# Editing a nanobody against ORC1-type DNA replication protein 3

The target is ORC1-type DNA replication protein 3 from Halobacterium salinarum, and the sequence here may be a single domain of it.

Target: MVKGTPLSGKSLLFALTRLDRNNPEKEWFRTSEIHEVYQTVARDVEVEPKGYNRALELLNKHVTTGVLESKKKERGDQGKFRSYSLQGDVESTRTGLINSTPELQTLMGW

Starting nanobody: DVQLVESGGGLVQPGGSLRLSCVASGFSLNLFDMGWVRQAPGKGLEWVSDIRFLGKTDYADSVKGRFAISRDNAKNTLYLQMNRLKPEDTAVYYCARHSYLGGGYGGVEIKIAGQGTQVTVSS

Predicted complex (target, then binder):
């Protein structure tokens, strides 16, 4: 069994909820922003974080399940990037993650 | 867009105290692990202290018991209280946002983004 695969997807989602909670006027977060916060979650649960491309794949699974919505955005001379938005109440999502994921329970309240 | 602005350094006699501040912009401090590093004249960077986003702190042996790291999330500011200062504490102090790369290293990458603040401990 690949260590951390289901935990990594849940940890990425938790990282997005931390961003959303700390930025209440912002709806869309770039993959890079989520990945940066995810690294701190992975450190706390003592697993090796997945790289950027694998994180993108895992976030897109959450889009498929309807937990997230994604969009592709062009910035003038910056090129394209993908952003994600949580499709639901942030606190309900966090509660669901904590209740279903023992490794994340130490992060309750953060 | 990440910026860290250190302040609070100065000249102090041995045994004195200073409190360093680091104001962050472009990100929320409480989302990341943060820390202090220092560079003495002609030396490399030396890790001093860190604080994890859950609040756990850790210190280099050379400063343990004398320095205290803390933060104020509402002001997006990191602090280093330095007590019982010694001449060997003389350095430029930088705050840093840590990242955990995990790509076979298992360690923490420390990125300096500010100009630092000079601390001089002189008898």

The site is mostly helical. It includes target Arg18 and Asn22, a stretch from Glu36 to Asp44, the loop from Glu46 to Pro49, and Leu107 and Trp110. Numbering is sequential along each chain, without an antibody scheme.

Every structure and binding outcome here is computed rather than measured. Each trial edits the incumbent, the best design so far, and is compared with it.

## Leu54Thr

After Leu54Thr, how well does this binder bind?

Prediction: Probably better than before. Binder Leu54 lies against target Asp44, Leu107 and Trp110, while threonine keeps only Trp110. Binder Phe53 now reaches target Val41, and binder His98 hydrogen-bonds to target Arg43. The smaller side chain may let its neighbours settle differently. This design becomes the incumbent.

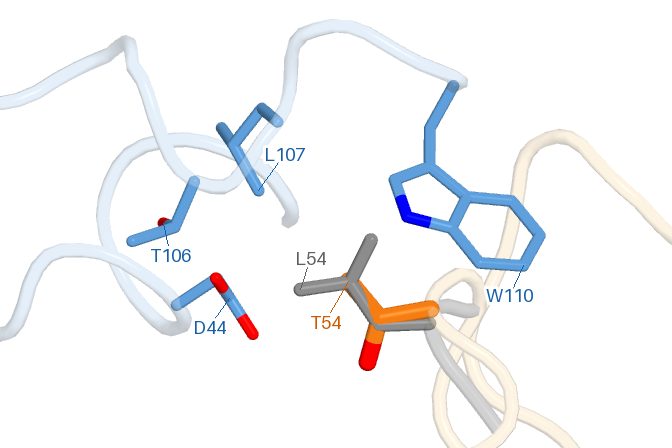
Leu54Thr near target Asp44, Leu107 and Trp110, with the old side chain gray, the new one orange and target residues blue. Throughout, dashed lines are the polar contacts of just the one model drawn; a bond that most other predictions lack is treated as absent in the text.

## Leu31Ile

Say we engineer in Leu31Ile. Gain, loss, or no real change?

Prediction: A slight loss. Isoleucine keeps the backbone hydrogen bond to target Arg18 but no longer rests against that residue, and binder Asn30 loses its hydrogen bond to target Asn22. Branching nearer the backbone may nudge the loop. The incumbent stays.

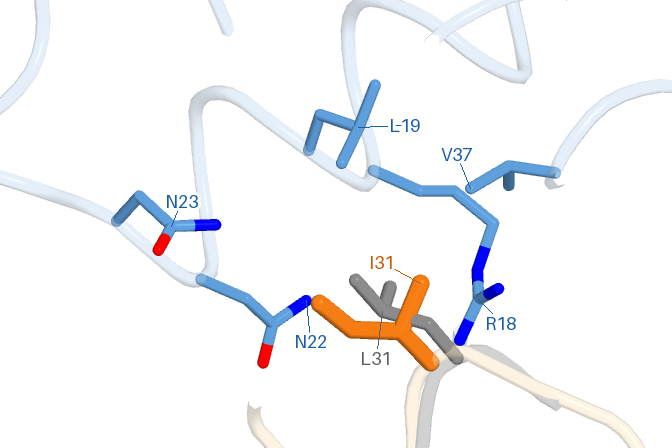
Leu31Ile near target Arg18, Asn22 and Val37.

## Thr54Leu and Tyr100Gln

Would ordering Thr54Leu with Tyr100Gln give us a better binder?

Prediction: No, a far worse one. Leucine recovers its original contacts. Glutamine hydrogen-bonds to target Arg43 but lacks tyrosine's contact with target Gln39, and the binder's hydrogen bonds from Asn30 to target Asn22 and Leu31 to target Arg18 disappear. Undoing Leu54Thr probably explains part of the loss.

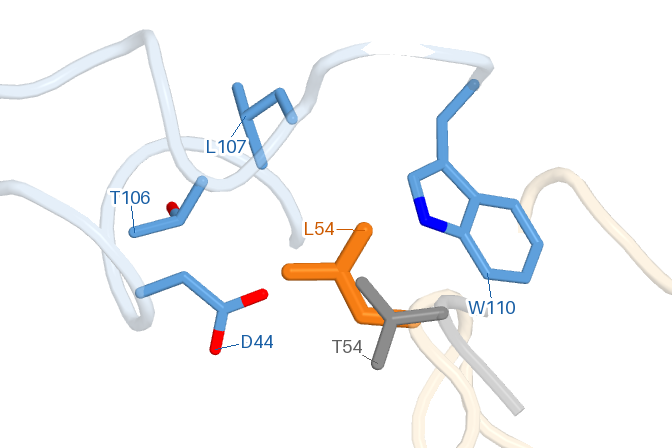
Thr54Leu near target Asp44, Leu107 and Trp110.

## Tyr100Ser

If we introduce Tyr100Ser, does binding go down?

Prediction: No, it holds steady. Tyrosine leans on target Gln39 and Arg43. Serine keeps the Arg43 contact and hydrogen-bonds to the Gln39 backbone, which may compensate for the missing ring. The incumbent keeps tyrosine.

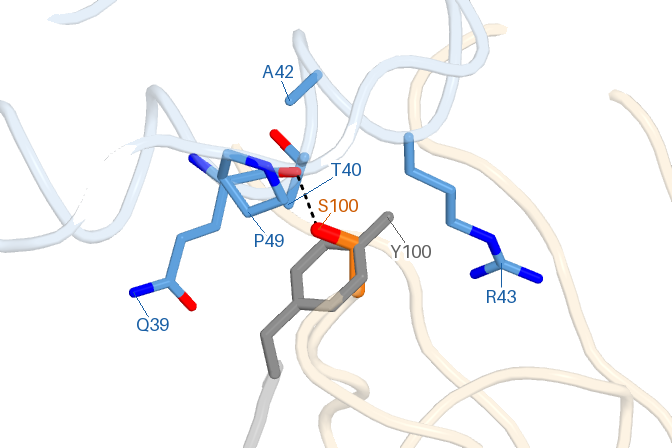
Tyr100Ser near target Gln39 and Arg43.

## Ser28Tyr and Arg52Glu

After Ser28Tyr and Arg52Glu, how well does the nanobody bind?

Prediction: Probably far less well. Binder Arg52 sits near the similarly charged target Arg43, but reversing its charge creates no pairing there. The nanobody docks differently, with its Glu52 forming salt bridges to target Lys72 and Arg82. Binder position 28 goes from grazing target Asn22 to grazing Glu57. Neither edit can be blamed alone.

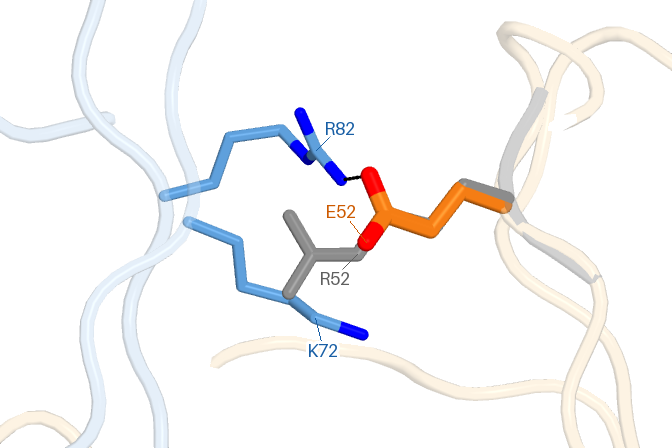
Arg52Glu near target Lys72 and Arg82, with the binders superimposed.

## Leu31Pro and Phe53Tyr

Say we combine Leu31Pro and Phe53Tyr. Gain, loss, or no real change?

Prediction: A large loss, with no reliable placement of the binder. In the incumbent, Leu31 donates or accepts a backbone hydrogen bond with target Arg18, and Phe53 nestles among target Arg18, Thr40, Val41, Asp44, Leu107 and Trp110. Proline may distort the loop, or the added hydroxyl may not fit.

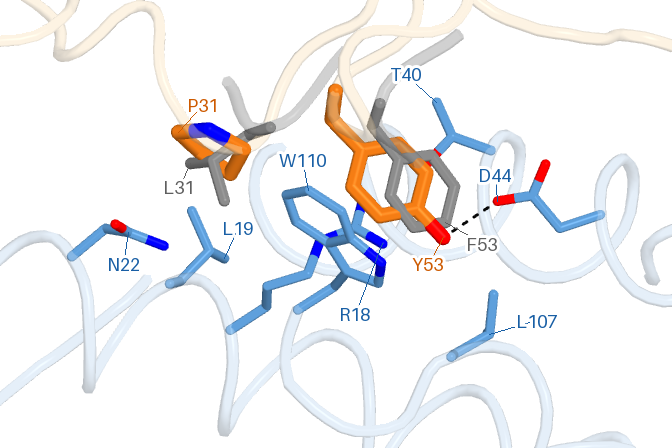
Phe53Tyr and Leu31Pro near target Arg18, Asn22 and Trp110.

## Thr54Arg and Tyr105Ser

Would Thr54Arg with Tyr105Ser give us a better binder?

Prediction: No, an equivalent one. Arginine keeps threonine's contact with target Trp110, adding a salt bridge to Asp44 and a hydrogen bond to the Thr106 backbone. Binder position 105, previously without a steady partner, just brushes target Glu48. The added contacts bring no net benefit, and neither edit is kept.

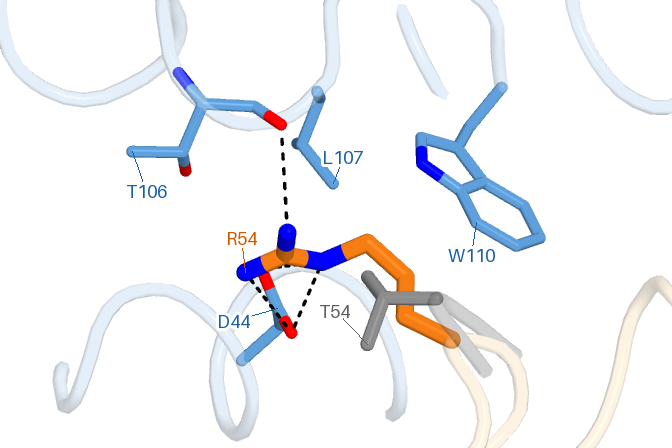
Thr54Arg near target Asp44, Thr106 and Trp110.

## Asp33Pro and Thr54Arg

If we introduce Asp33Pro and Thr54Arg, does binding go down?

Prediction: Yes, it drops sharply, and the docking becomes uncertain. Proline removes the binder carboxylate that pairs with target Arg43 and constrains the backbone. Since the previous trial tolerates Thr54Arg, proline is the likelier cause, though it is not tested alone.

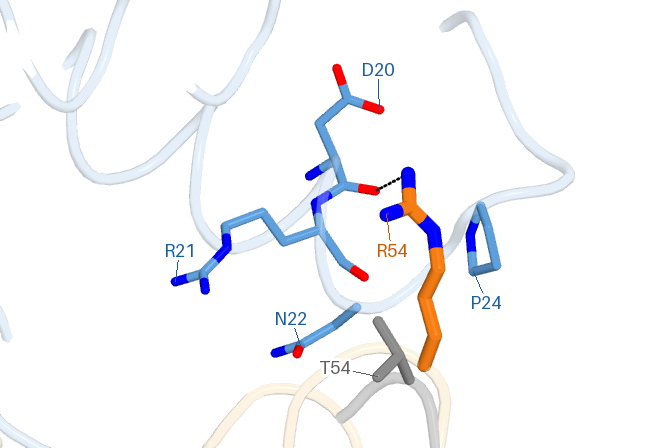
Thr54Arg near target Asp20, Arg21 and Asn22, with the binders superimposed.

## Leu101Ser

After Leu101Ser, how well does this binder bind?

Prediction: Probably about as well as before. Neither side chain holds a steady contact with the target, which may be why trading a hydrophobic group for a small polar one matters little. The incumbent stays.

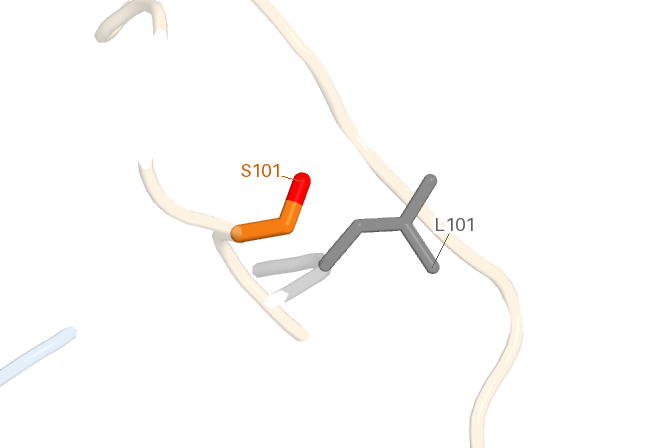
Leu101Ser, with no target residue near enough to draw.

## Asn30His and Tyr100Asp

Say we engineer in Asn30His and Tyr100Asp. Gain, loss, or no real change?

Prediction: A large loss, leaving no trustworthy model of the complex. Binder Asn30 hydrogen-bonds to target Asn22 and, through its backbone, to Arg18. Histidine may upset that geometry, while aspartate puts negative charge near an already acidic surface. Their effects cannot be separated.

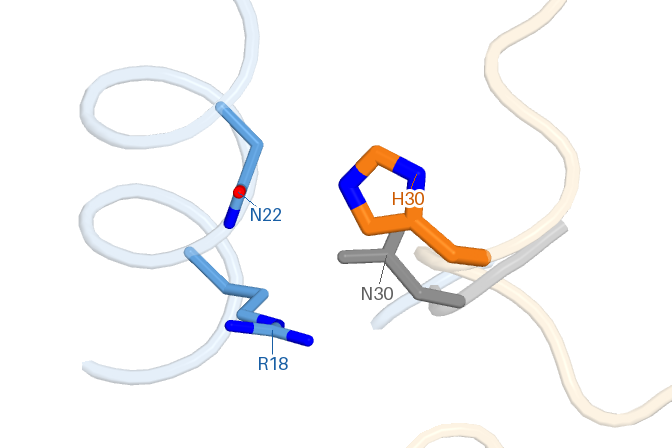
Asn30His near target Arg18 and Asn22.

## Asp33Tyr and Gly103Tyr

Would ordering Asp33Tyr with Gly103Tyr give us a better binder?

Prediction: No, a worse one. Binder position 33 trades its salt bridge with target Arg43 for packing and hydrogen bonds around Thr40 and Asp44. Binder Tyr103 hydrogen-bonds to the target Glu46 backbone, but binder Leu31 loses its bond to target Arg18. Accommodating both rings may cost more than their contacts return.

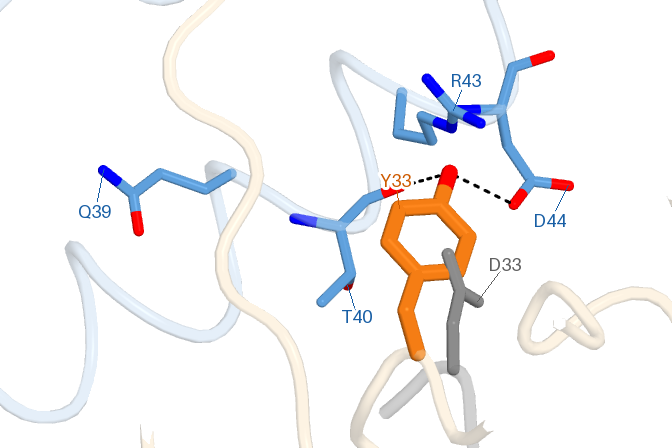
Asp33Tyr near target Thr40, Arg43 and Asp44.

## Asp33Ala and Thr54Ile

If we introduce Asp33Ala and Thr54Ile, does binding go down?

Prediction: No, it holds steady. Alanine gives up the salt bridge and only skims target Thr40 and Arg43, while isoleucine touches target Asp44 as well as Trp110. The bridge appears dispensable, at least in this pairing. Neither edit is kept.

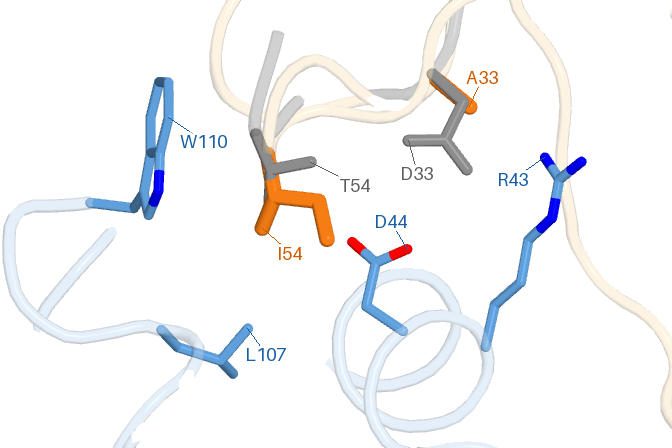
Thr54Ile and Asp33Ala near target Arg43, Asp44 and Trp110.

## Asp33Glu and Val108Ile

After Asp33Glu and Val108Ile, how well does the nanobody bind?

Prediction: Probably about as well as before. Each side chain grows by a carbon and keeps its role: glutamate pairs with target Arg43, and isoleucine rests against it. The incumbent stays.

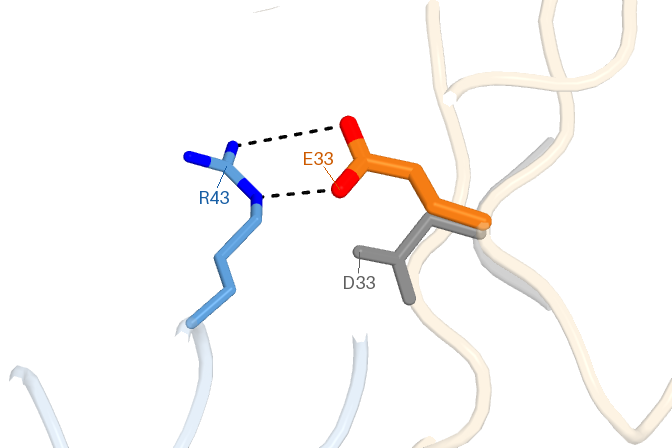
Asp33Glu near target Arg43.

## Leu31Asn and His98Gln

Say we combine Leu31Asn and His98Gln. Gain, loss, or no real change?

Prediction: A large loss, with no dependable binding arrangement. Polar asparagine may be a poor substitute for leucine against target Arg18, Asn22 and Val37. Binder His98's hydrogen bond to target Arg43 vanishes harmlessly in other trials, which casts suspicion on Leu31Asn without isolating it.

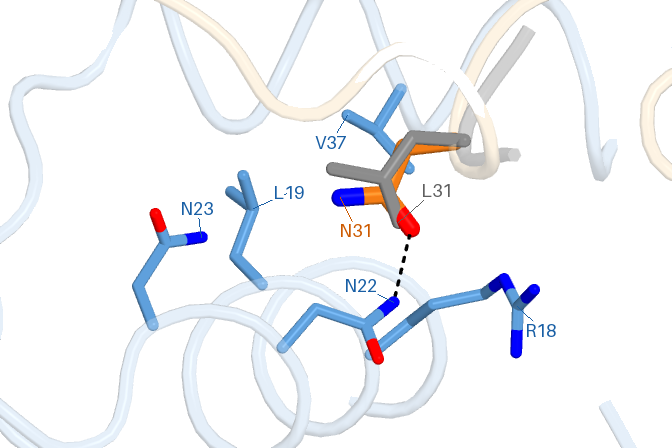
Leu31Asn near target Arg18, Asn22 and Val37.

## Leu31Ile and Tyr105Lys

Would Leu31Ile with Tyr105Lys give us a better binder?

Prediction: Yes, a better one. Isoleucine again gives up packing against target Arg18 while keeping the backbone bond. Alone it is slightly unfavorable, so Tyr105Lys makes the difference here. Yet neither tyrosine nor lysine steadily touches the target, so direct contacts do not explain why. Longer-range attraction to the acidic site is one possibility. Both edits join the incumbent.

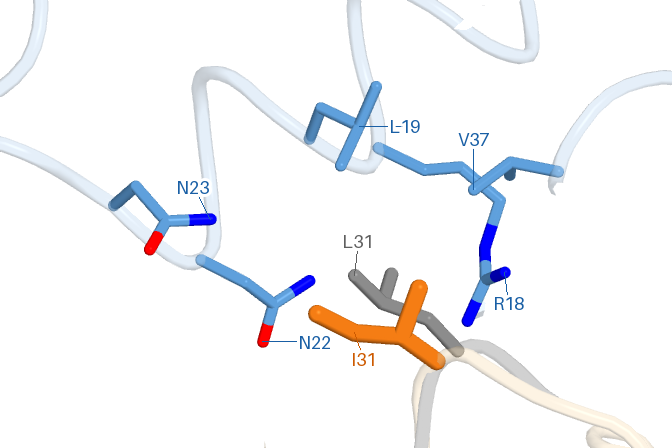
Leu31Ile beside target Arg18, Asn22 and Val37.

## Phe53Trp and Leu101Val

If we introduce Phe53Trp and Leu101Val, does binding go down?

Prediction: Yes, it drops sharply, and the binder cannot be placed with confidence. Binder Leu101 only grazes the target and tolerates serine in an earlier trial. The likelier problem is that tryptophan outgrows phenylalanine's space among target Val41, Leu107 and Trp110, though that edit is not isolated.

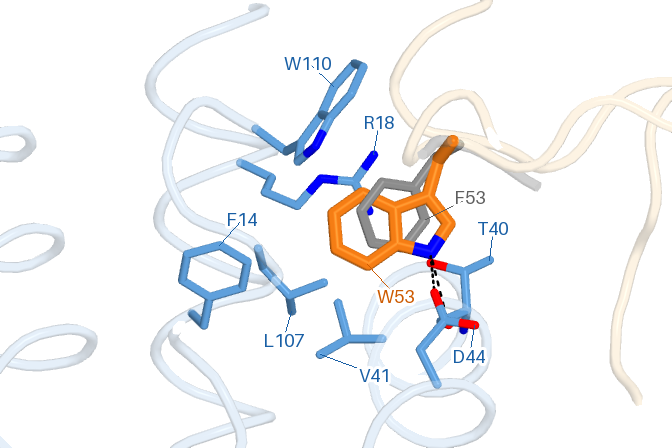
Phe53Trp near target Arg18, Val41, Leu107 and Trp110.

## Asp33Leu and Leu101Ser

After Asp33Leu and Leu101Ser, how well does this binder bind?

Prediction: Probably better than before. Leucine replaces the salt bridge to target Arg43 with packing, and binder Arg52 switches its salt bridge from target Asp44 to Glu46. Binder Ile31 now rests on target Arg18, losing its backbone bond there and its contact with Val37. Binder position 101 remains peripheral, and Leu101Ser alone is neutral in an earlier incumbent, so Asp33Leu is the likelier contributor. Both edits are kept.

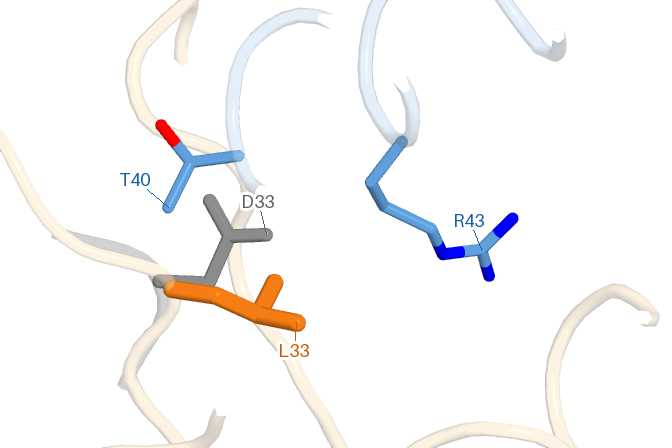
Asp33Leu near target Thr40 and Arg43.

## What this target wants from a binder

The best design carries Leu31Ile, Asp33Leu, Leu54Thr, Leu101Ser and Tyr105Lys. It is predicted to bind far better than the start, with a confidently modelled interface.

Final nanobody: DVQLVESGGGLVQPGGSLRLSCVASGFSLNIFLMGWVRQAPGKGLEWVSDIRFTGKTDYADSVKGRFAISRDNAKNTLYLQMNRLKPEDTAVYYCARHSYSGGGKGGVEIKIAGQGTQVTVSS

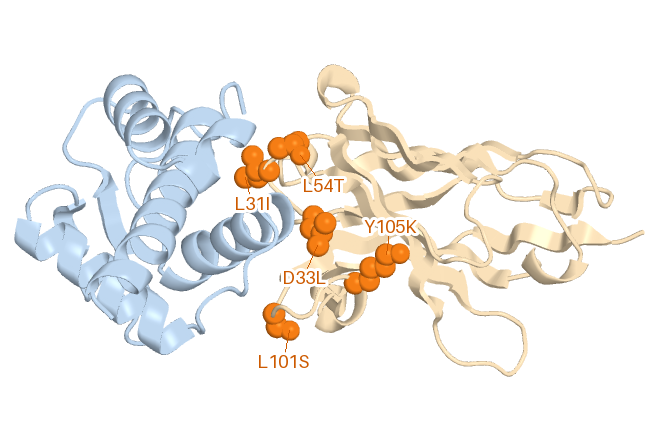
The final complex, with the target pale blue, the binder pale orange and side chains that differ from the start as orange spheres.

The predictions favor keeping binder Phe53 among target Arg18, Val41, Leu107 and Trp110, with threonine rather than leucine at position 54. They also favor binder Asn30 and an aliphatic residue at 31, facing target Arg18 and Asn22.

Around target Arg43, binder position 33 needs no charge, with leucine in the best design, and position 100 accepts tyrosine or serine. Basic side chains meet the target's acids: binder Arg52 and Lys56 pair with Glu46, and binder Arg97 with Glu36. Lysine is also favored at binder position 105, despite lacking a steady partner.

The predictions discourage proline at binder positions 31 and 33, asparagine at 31, tyrosine at 33, larger rings at 53, histidine at 30, and acids at 52 or 100. Each of these warnings comes from paired edits, so the individual blame remains an inference.